# Side-chain choices in a minibinder for a DUF370 protein

The target is a DUF370 domain-containing protein from a Clostridiaceae bacterium. The site combines largely hydrophobic strands with neighboring helices and loops that carry both nonpolar and charged side chains.

Target sequence: MDNTIFIRIGDSSVISLQRLIAIVDANSAPIRRMIQEARDRGTLIDTTYGKKTEAVLIMDSDHIILSSRDINQLNKTIDEAIKNKEEE

Starting minibinder, 87 residues: SEEVRREVEKGRPMMTGEVAGKFVADPDLGIKETEDLIAELEGLAKTASPKDRALILDMLRQLRRLKAFLERVKRYHEDIEGWEEGN

Backbone model:
Amino acid sequence: MDNTIFIRIGDSSVISLQRLIAIVDANSAPIRRMIQEARDRGTLIDTTYGKKTEAVLIMDSDHIILSSRDINQLNKTIDEAIKNKEEE
Amino acid sequence: SEEVRREVEKGRPMMTGEVAGKFVADPDLGIKETEDLIAELEGLAKTASPKDRALILDMLRQLRRLKAFLERVKRYHEDIEGWEEGN
């Protein structure tokens, strides 16, 4: 219940790992379409601030999060966060 | 299923990396594989201990959300193709 793990995905951006369903590459037509529609609906969280979007984080709600960190960098951050939580 | 159980216990996302790219490009494949796993886990949940059942139900919750995501990706593929065909 209180095992929530937070991961940093940008300078001021933190998300709950429990709410993260998938991480996908940003460079495909269906994902670019998804980004456009999330922007129009107000469910897009853009943490890139002008840097190239490398990955999209799919949340357990309608929200998606744009990341300038690629999938490998995000996976390393997740690995570190899980390891640190286990040491608590 | 042992590998999936371990990944859920670690709190990791259900799909990332090369597998994620494969299923975004071919969402029907990802949907089928996710449905197969859902059916397997639903069967296991029927006879599971209370502790294991709670874990299985959480895995099922996440897999159903993953399936919903892949169905959205499939619709985006169809929308793009429909525009290109001049509908």

All structures and outcomes here are computed rather than measured, so read every effect on binding as a prediction.

The binder's first helix and the following loop lie along the target strand running from Ile21 to Val24. Its second helix meets target Val24 and Ile31, while its fourth reaches from target Ile21 to the helix bearing Pro30 and Met34. Each candidate is made from the running best, initially the starting design, and compared with it. Substitutions always refer to the binder and are carried forward only when the candidate ranks better.

## 1. V73F

Binder Val73, in the fourth helix, rests against target Pro30. With phenylalanine here, the candidate ranks worse. Modeling yields no reliable bound arrangement, so the new contacts are unknown, but the ring may be too large for a space that suits valine.

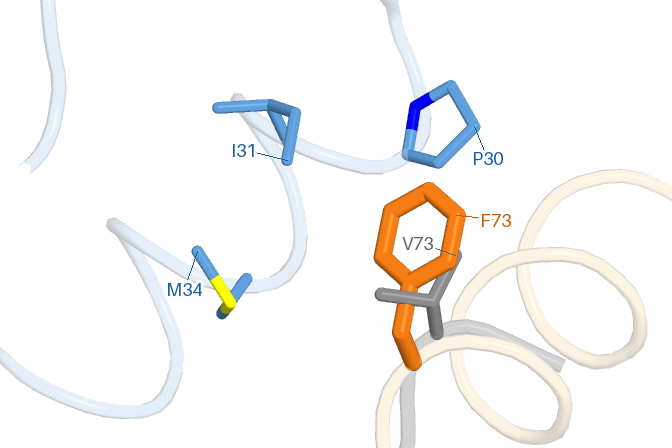
V73F beside target Pro30, Ile31 and Met34, with the old side chain in gray, the new one in orange and target residues in blue. Only one of the repeated predictions is pictured each time, with dashes for its possible hydrogen bonds; the text goes by what most predictions agree on, which may be fewer bonds.

## 2. R61H

Arg61, in the binder's fourth helix, only grazes target Asp60. Histidine is predicted to be neutral. It makes no lasting target contact, while a salt bridge appears elsewhere between binder Asp79 and target Arg33. The arginine probably contributes little.

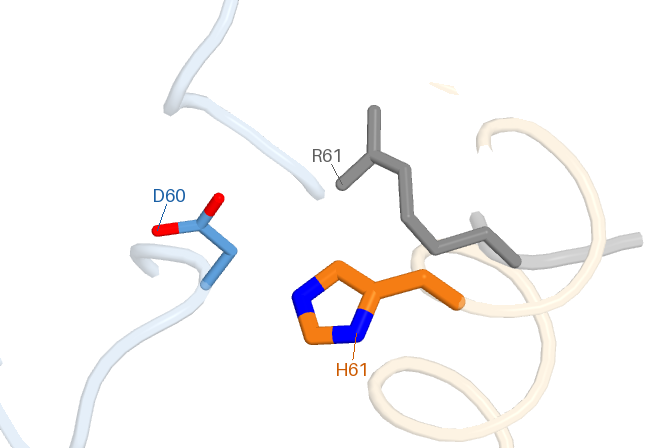
R61H near target Asp60.

## 3. G17E + R65Q

Gly17, in the binder's loop, brushes target Ile23 and Ile71. Arg65, in its fourth helix, lies against target Ile21 and forms a salt bridge with Asp60. Replacing both sharply decreases predicted affinity, and no dependable complex emerges. Glutamate could crowd the loop and glutamine gives up the charge pairing, but their effects cannot be separated.

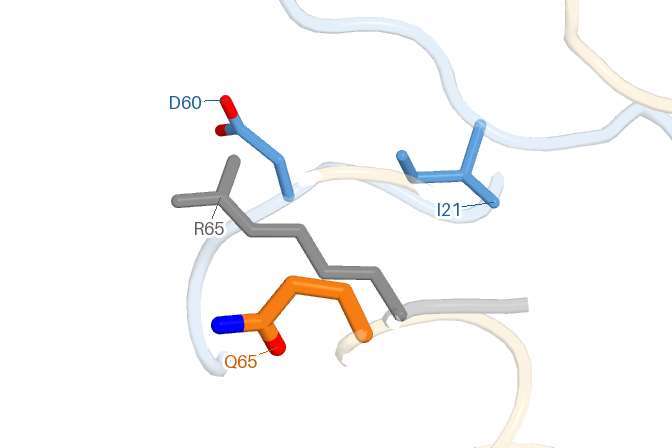
R65Q with target Ile21 and Asp60.

## 4. M15R

Met15 ends the binder's first helix, touching target Ala22 and sharing a backbone hydrogen bond with Ile23. The arginine candidate ranks better and becomes the running best.

Arg15 keeps that bond, contacts target Ile21 and adds hydrogen bonds to the backbone of Leu20 and Ile21. Arginine's several donors suit exposed carbonyl oxygens, which likely explains the gain. Packing also shifts: binder Phe69 reaches target Ile31 and binder Val73 reaches target Met34, while the binder's Pro13 and Met14 lose contacts.

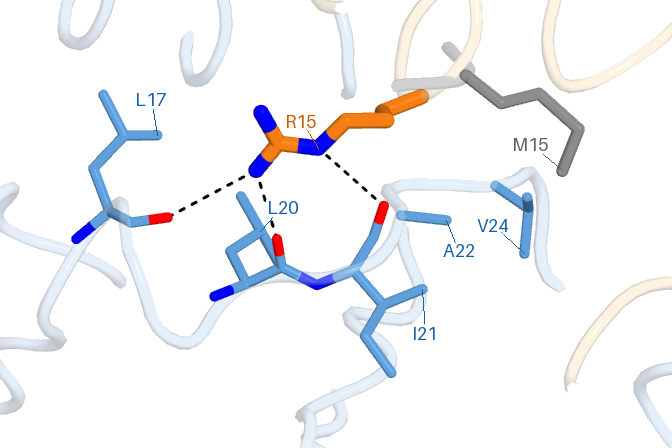
M15R among target Leu17, Leu20, Ile21, Ala22 and Val24.

## 5. F69L + Y76W

In the binder's fourth helix, Phe69 nestles against target Ile31, Met34 and Ile58. Binder Tyr76 covers target Pro30, Arg33, Met34 and Glu37, hydrogen bonding to the last. The pair of substitutions is predicted to be strongly deleterious.

Leu69 touches target Ile21 and Ile58 but no longer reaches Ile31 or Met34. Trp76 keeps tyrosine's neighbors without the hydrogen bond, and binder Arg72 and Val73 lose contact with target Met34. Poorer coverage of this target helix and the missing bond may both contribute.

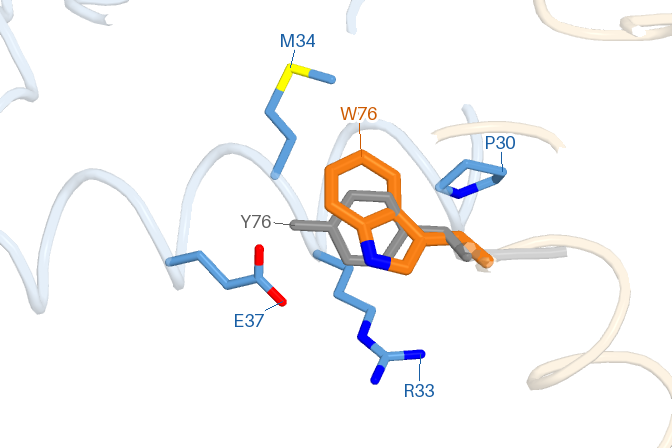
Y76W against target Pro30, Arg33, Met34 and Glu37.

## 6. Q62R

Binder Gln62, in the fourth helix, makes glancing contact with target Gln18. Arginine leaves predicted affinity about the same. It leans on target Gln18 and hydrogen bonds to the backbone of Leu17 and Gln18, while binder Val73 loses target Met34. The cost of immobilizing a flexible side chain may offset the new bonds.

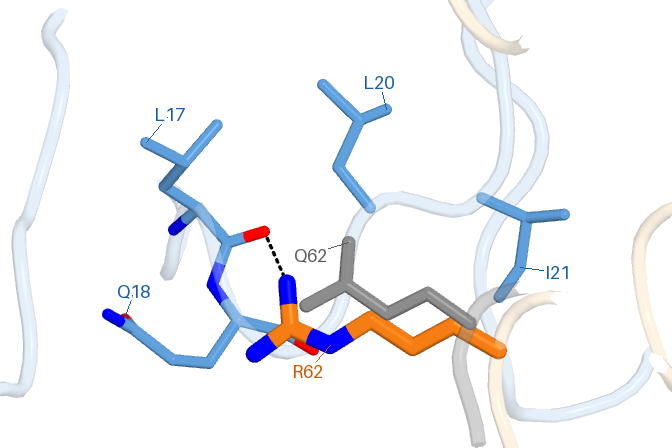
Q62R near target Leu17, Gln18, Leu20 and Ile21.

## 7. R72D + Y76W

Arg72, in the binder's fourth helix, touches target Met34 and pairs with Glu37, although it also lies near the target's positive Arg41. Binder Tyr76 hydrogen bonds to the same glutamate. This candidate ranks worse.

Asp72 has no stable partner, and Trp76 again packs without the hydrogen bond. Binder Leu66, Phe69 and Val73 each lose packing too. Giving up both polar links to target Glu37 is a plausible cause, though neither substitution is tested alone.

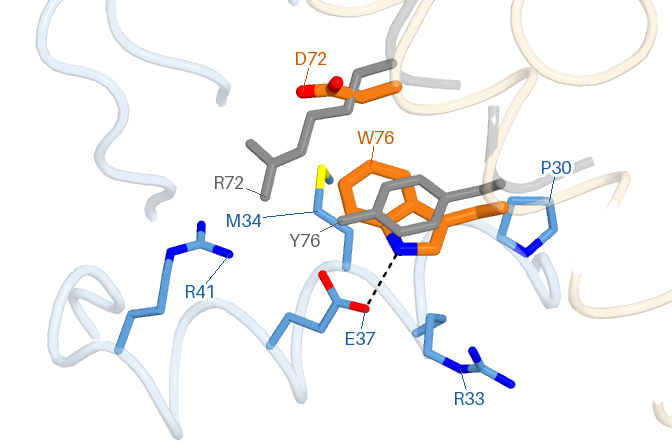
R72D + Y76W with target Pro30, Arg33, Met34, Glu37 and Arg41.

## 8. G17S

In the running best, loop residue Gly17 sits just within reach of target Ile23, Ile71 and Asn75. Serine is predicted to be harmless. It only skims target Ile23 and Asn75, while binder Thr16 trades its hydrogen bond to Asn75 for contact with target Ile78. The loop apparently accommodates a small side chain.

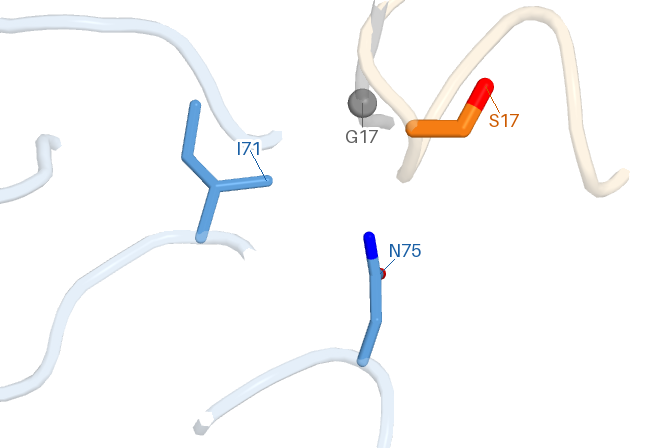
G17S beside target Ile71 and Asn75.

## 9. Y76K

Binder Tyr76 lays its ring across the target helix from Pro30 to Glu37. With lysine, predicted affinity decreases steeply, and the binder cannot be placed with confidence. Lysine could in principle pair with target Glu37, but it lacks the broad ring and may repel Arg33. This single substitution suggests that tyrosine is an anchor.

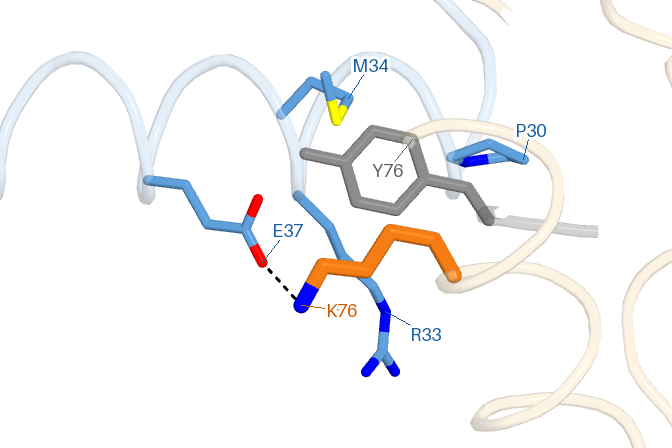
Y76K with target Pro30, Arg33, Met34 and Glu37.

## 10. R12I + R15F

In the binder's first helix, Arg12 forms a salt bridge with target Asp79 and touches Ile82. Binder Arg15 hydrogen bonds to the target backbone at Leu20 and Ile21. Together, the substitutions are predicted to be harmful.

Ile12 contacts target Leu17 instead. Phe15 rests on target Ala22 and keeps the backbone bond to Ile23, much as methionine does. Neither new side chain can donate hydrogen bonds, so the lost polar contacts probably matter, in unknown proportions.

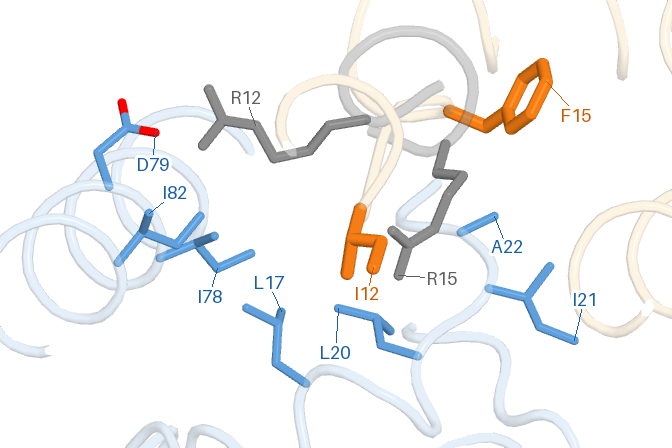
R12I + R15F among target Leu17, Leu20, Ile21, Ala22, Asp79 and Ile82.

## 11. R61P

In the running best, binder Arg61 forms a salt bridge with target Asp60. The proline candidate ranks about the same. Pro61 makes no persistent target contact, suggesting that the bridge is dispensable. Proline often disrupts helices, and the contacts do not explain its tolerance here.

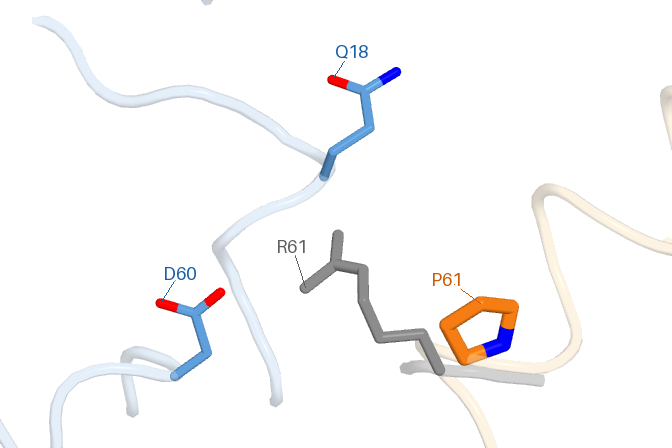
R61P near target Gln18 and Asp60.

## 12. L66S + R72D

Leu66, in the binder's fourth helix, sits against target Ile21, while binder Arg72 engages target Met34 and Glu37. The candidate ranks far worse and has no trustworthy bound model. Serine removes nonpolar surface, and aspartate may repel target Glu37. Both candidates containing R72D fare poorly, but each carries another possible cause.

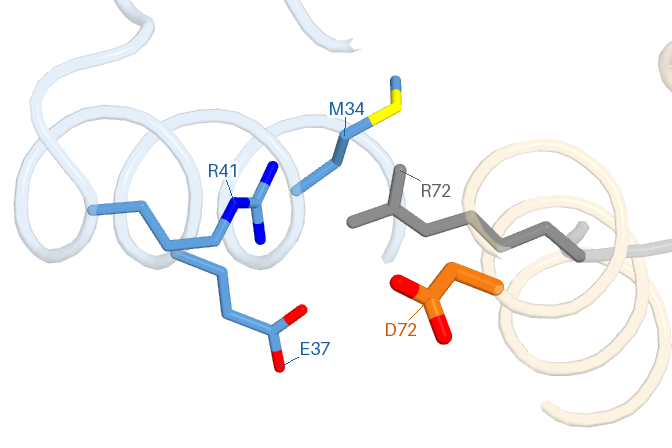
R72D beside target Met34, Glu37 and Arg41.

## 13. D58L

Binder Asp58, in the fourth helix, scarcely reaches target Gln18. Leucine is predicted to be neutral. It settles against Gln18, and binder Gln62 gains a hydrogen bond to that residue's backbone. As with Q62R, extra contact at this polar edge seems to add little.

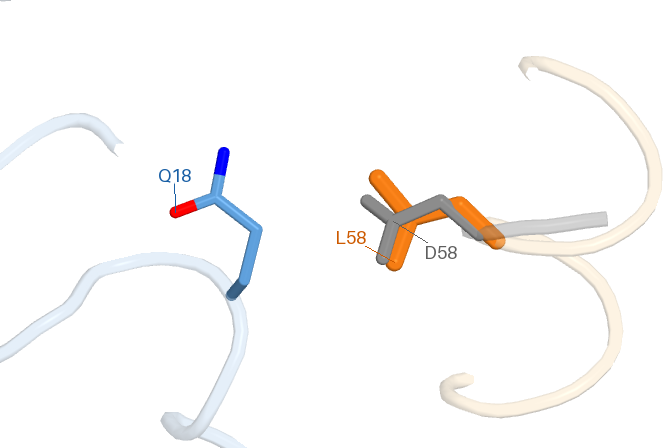
D58L next to target Gln18.

## 14. T16R

Thr16, in the binder's loop, touches target Ile23 and hydrogen bonds to Asn75. Predicted affinity is essentially unchanged with arginine. Arg16 still bonds to target Asn75, lies along Ile78 and forms a salt bridge with Asp79. However, the Ile23 contact disappears, as does binder Arg15's bond to target Ile21, so gains and losses may cancel.

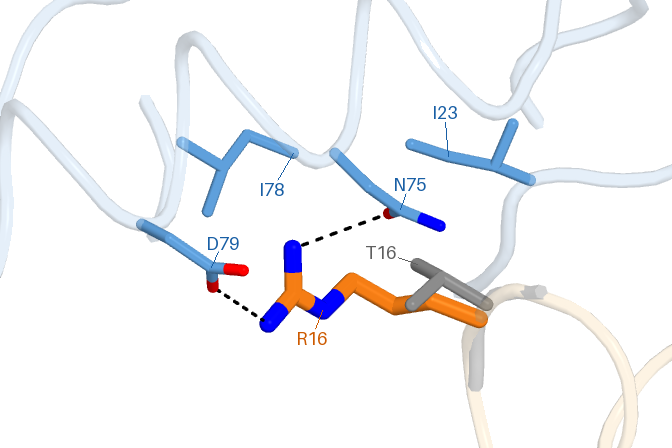
T16R with target Ile23, Asn75, Ile78 and Asp79.

## 15. G17H

Binder Gly17 has only faint contact with target Ile23, Ile71 and Asn75. Histidine is predicted to be deleterious.

The binder shifts, and His17 meets target Leu20, Ala22, Ile23 and Ile78 while forming a backbone bond with Ile21. Binder Arg15 loses its hydrogen bonds to target Leu20, Ile21 and Ile23. Making room for the ring apparently costs more than its new contacts return.

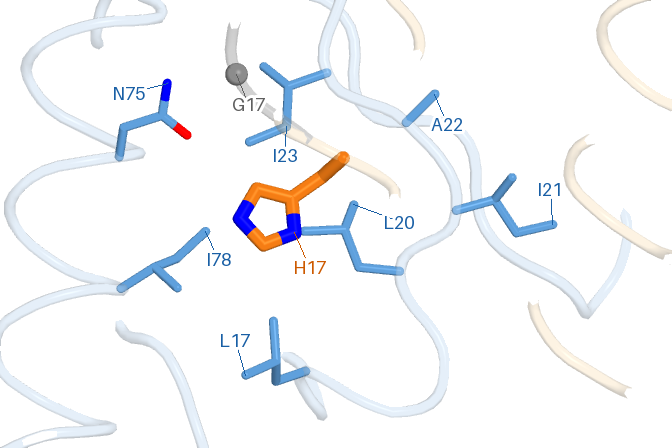
G17H, with the old binder laid onto the new pose, near target Leu20, Ile21, Ala22, Ile23 and Ile78.

## 16. G21N

Gly21, in the binder's second helix, has no consistent contact with the target. With asparagine, predicted affinity increases greatly, and the running best now carries M15R + G21N.

Asn21 fits against target Asp25 and hydrogen bonds to both its side chain and its backbone. Elsewhere, binder Gly17 gains a backbone bond with target Ile23, and binder Arg65 bonds to the backbone of target Gln18. The short amide likely bridges a gap to a polar partner and may help seat the nearby loop.

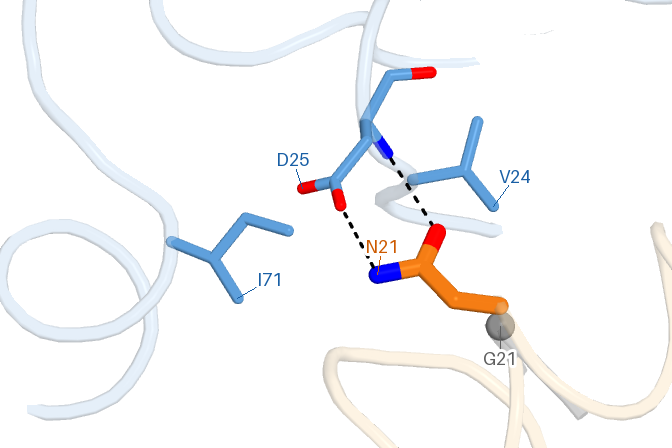
G21N beside target Val24, Asp25 and Ile71.

## 17. G17I

Binder Gly17 now shares a backbone hydrogen bond with target Ile23. The isoleucine candidate ranks far worse. Ile17 presses against target Ile23 and Ile71 without that bond. Binder Thr16 loses target Ile23 and Asn75, and binder Arg15 loses its bond to target Ile21. Taken with serine and histidine, this suggests that bulk here disturbs the loop's fit along the strand.

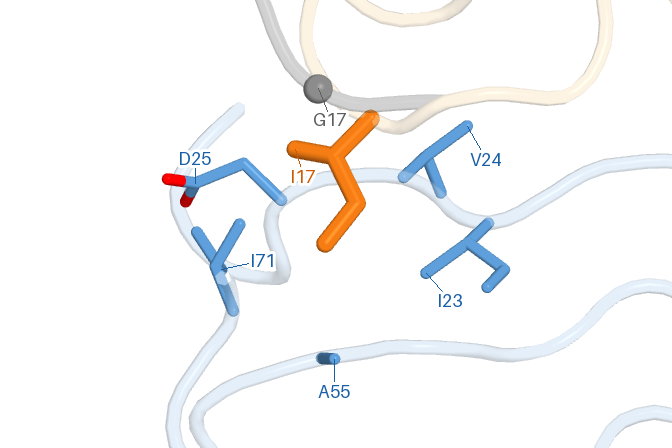
G17I among target Ile23, Val24, Asp25, Ala55 and Ile71.

## 18. R65H

Binder Arg65 contacts target Ile21, forms a salt bridge with Asp60 and bonds to the backbone of Gln18. Histidine is predicted to be harmless. It retains the packing against target Ile21 and Asp60 but neither polar link. Binder Arg61 picks up a salt bridge to Asp60, which may compensate.

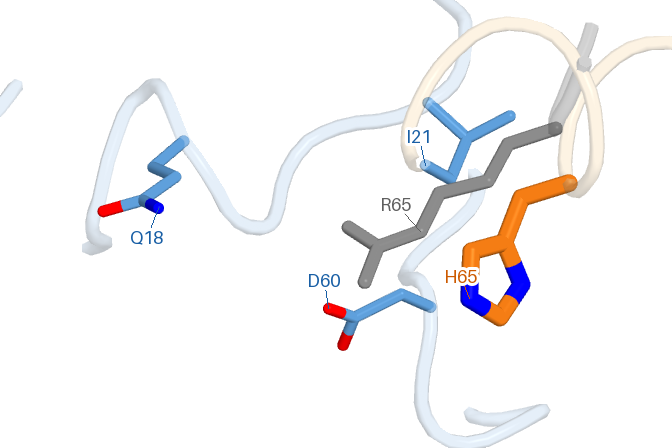
R65H with target Gln18, Ile21 and Asp60.

## 19. L66F + W83E

Binder Leu66 now only brushes target Ile21 and Ala22. Trp83, near the end of the same binder helix, has no regular target partner. The combination is predicted to be strongly beneficial and becomes the running best.

Phe66 packs against target Ile21 and Ala22, and Glu83 forms a salt bridge with target Arg33. Meanwhile, binder Arg61 replaces Arg65 as the salt-bridge partner of target Asp60. Fuller hydrophobic packing and the new charge pair could both help, but neither substitution can be credited alone.

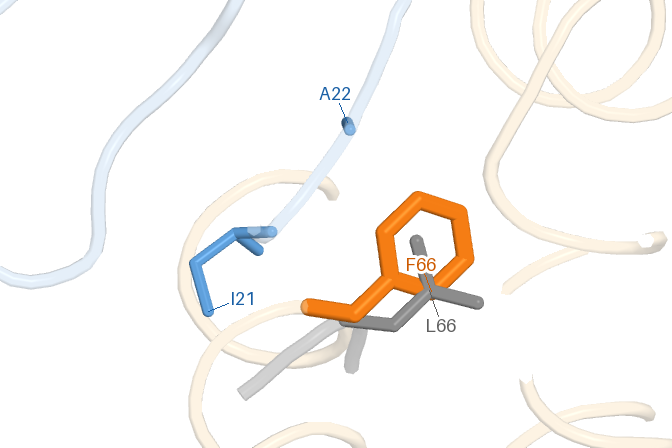
L66F against target Ile21 and Ala22.

## The resulting design

The overall best carries M15R + G21N + L66F + W83E. It ranks far better than the starting design, and its interface is predicted with confidence.

Final sequence: SEEVRREVEKGRPMRTGEVANKFVADPDLGIKETEDLIAELEGLAKTASPKDRALILDMLRQLRRFKAFLERVKRYHEDIEGEEEGN

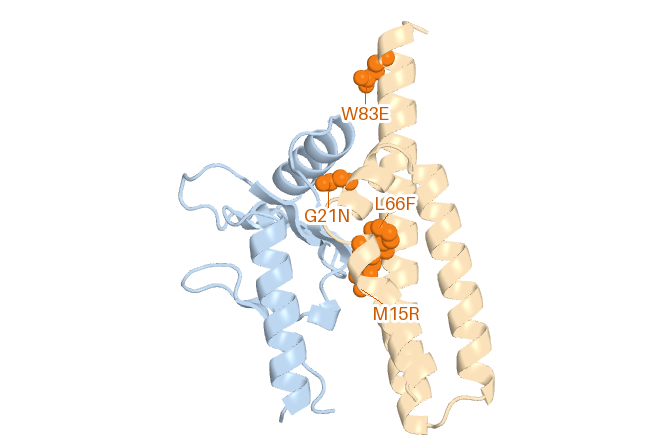
The final complex, with the target in pale blue, the binder in pale orange and side chains that differ from the start as orange spheres.

## What this target wants from a binder

Along target Leu20 to Asp25, the predictions favor a run of hydrogen bonds, mostly to the backbone. On the binder, this means a long donor such as arginine at position 15 and a short amide, asparagine, at 21. Between them, position 17 should stay small: serine is tolerated in place of glycine, whereas histidine and isoleucine decrease predicted affinity.

Over the target's hydrophobic surface, the favored binder presents aromatic rings from its fourth helix. Phe66 covers target Ile21 and Ala22, and Phe69 meets target Ala22, Ile31, Met34 and Ile58. Binder Tyr76 combines packing with a hydrogen bond to target Glu37, and a compact valine suits binder position 73. Nearby, a positive residue at binder position 72 and an acidic one at 83, facing target Arg33, appear suitable. The evidence for positions 66, 69, 72 and 83 comes only from paired substitutions.

The predictions argue against phenylalanine at binder position 73 and lysine at 76, and less directly against aspartate at 72, tryptophan at 76 or smaller side chains at 66 and 69. The single substitutions tried at 16, 58, 61, 62 and 65 change little, even when they add contacts. A new contact looks most promising where it fills a gap and leaves the hydrogen bonds along the target strand intact.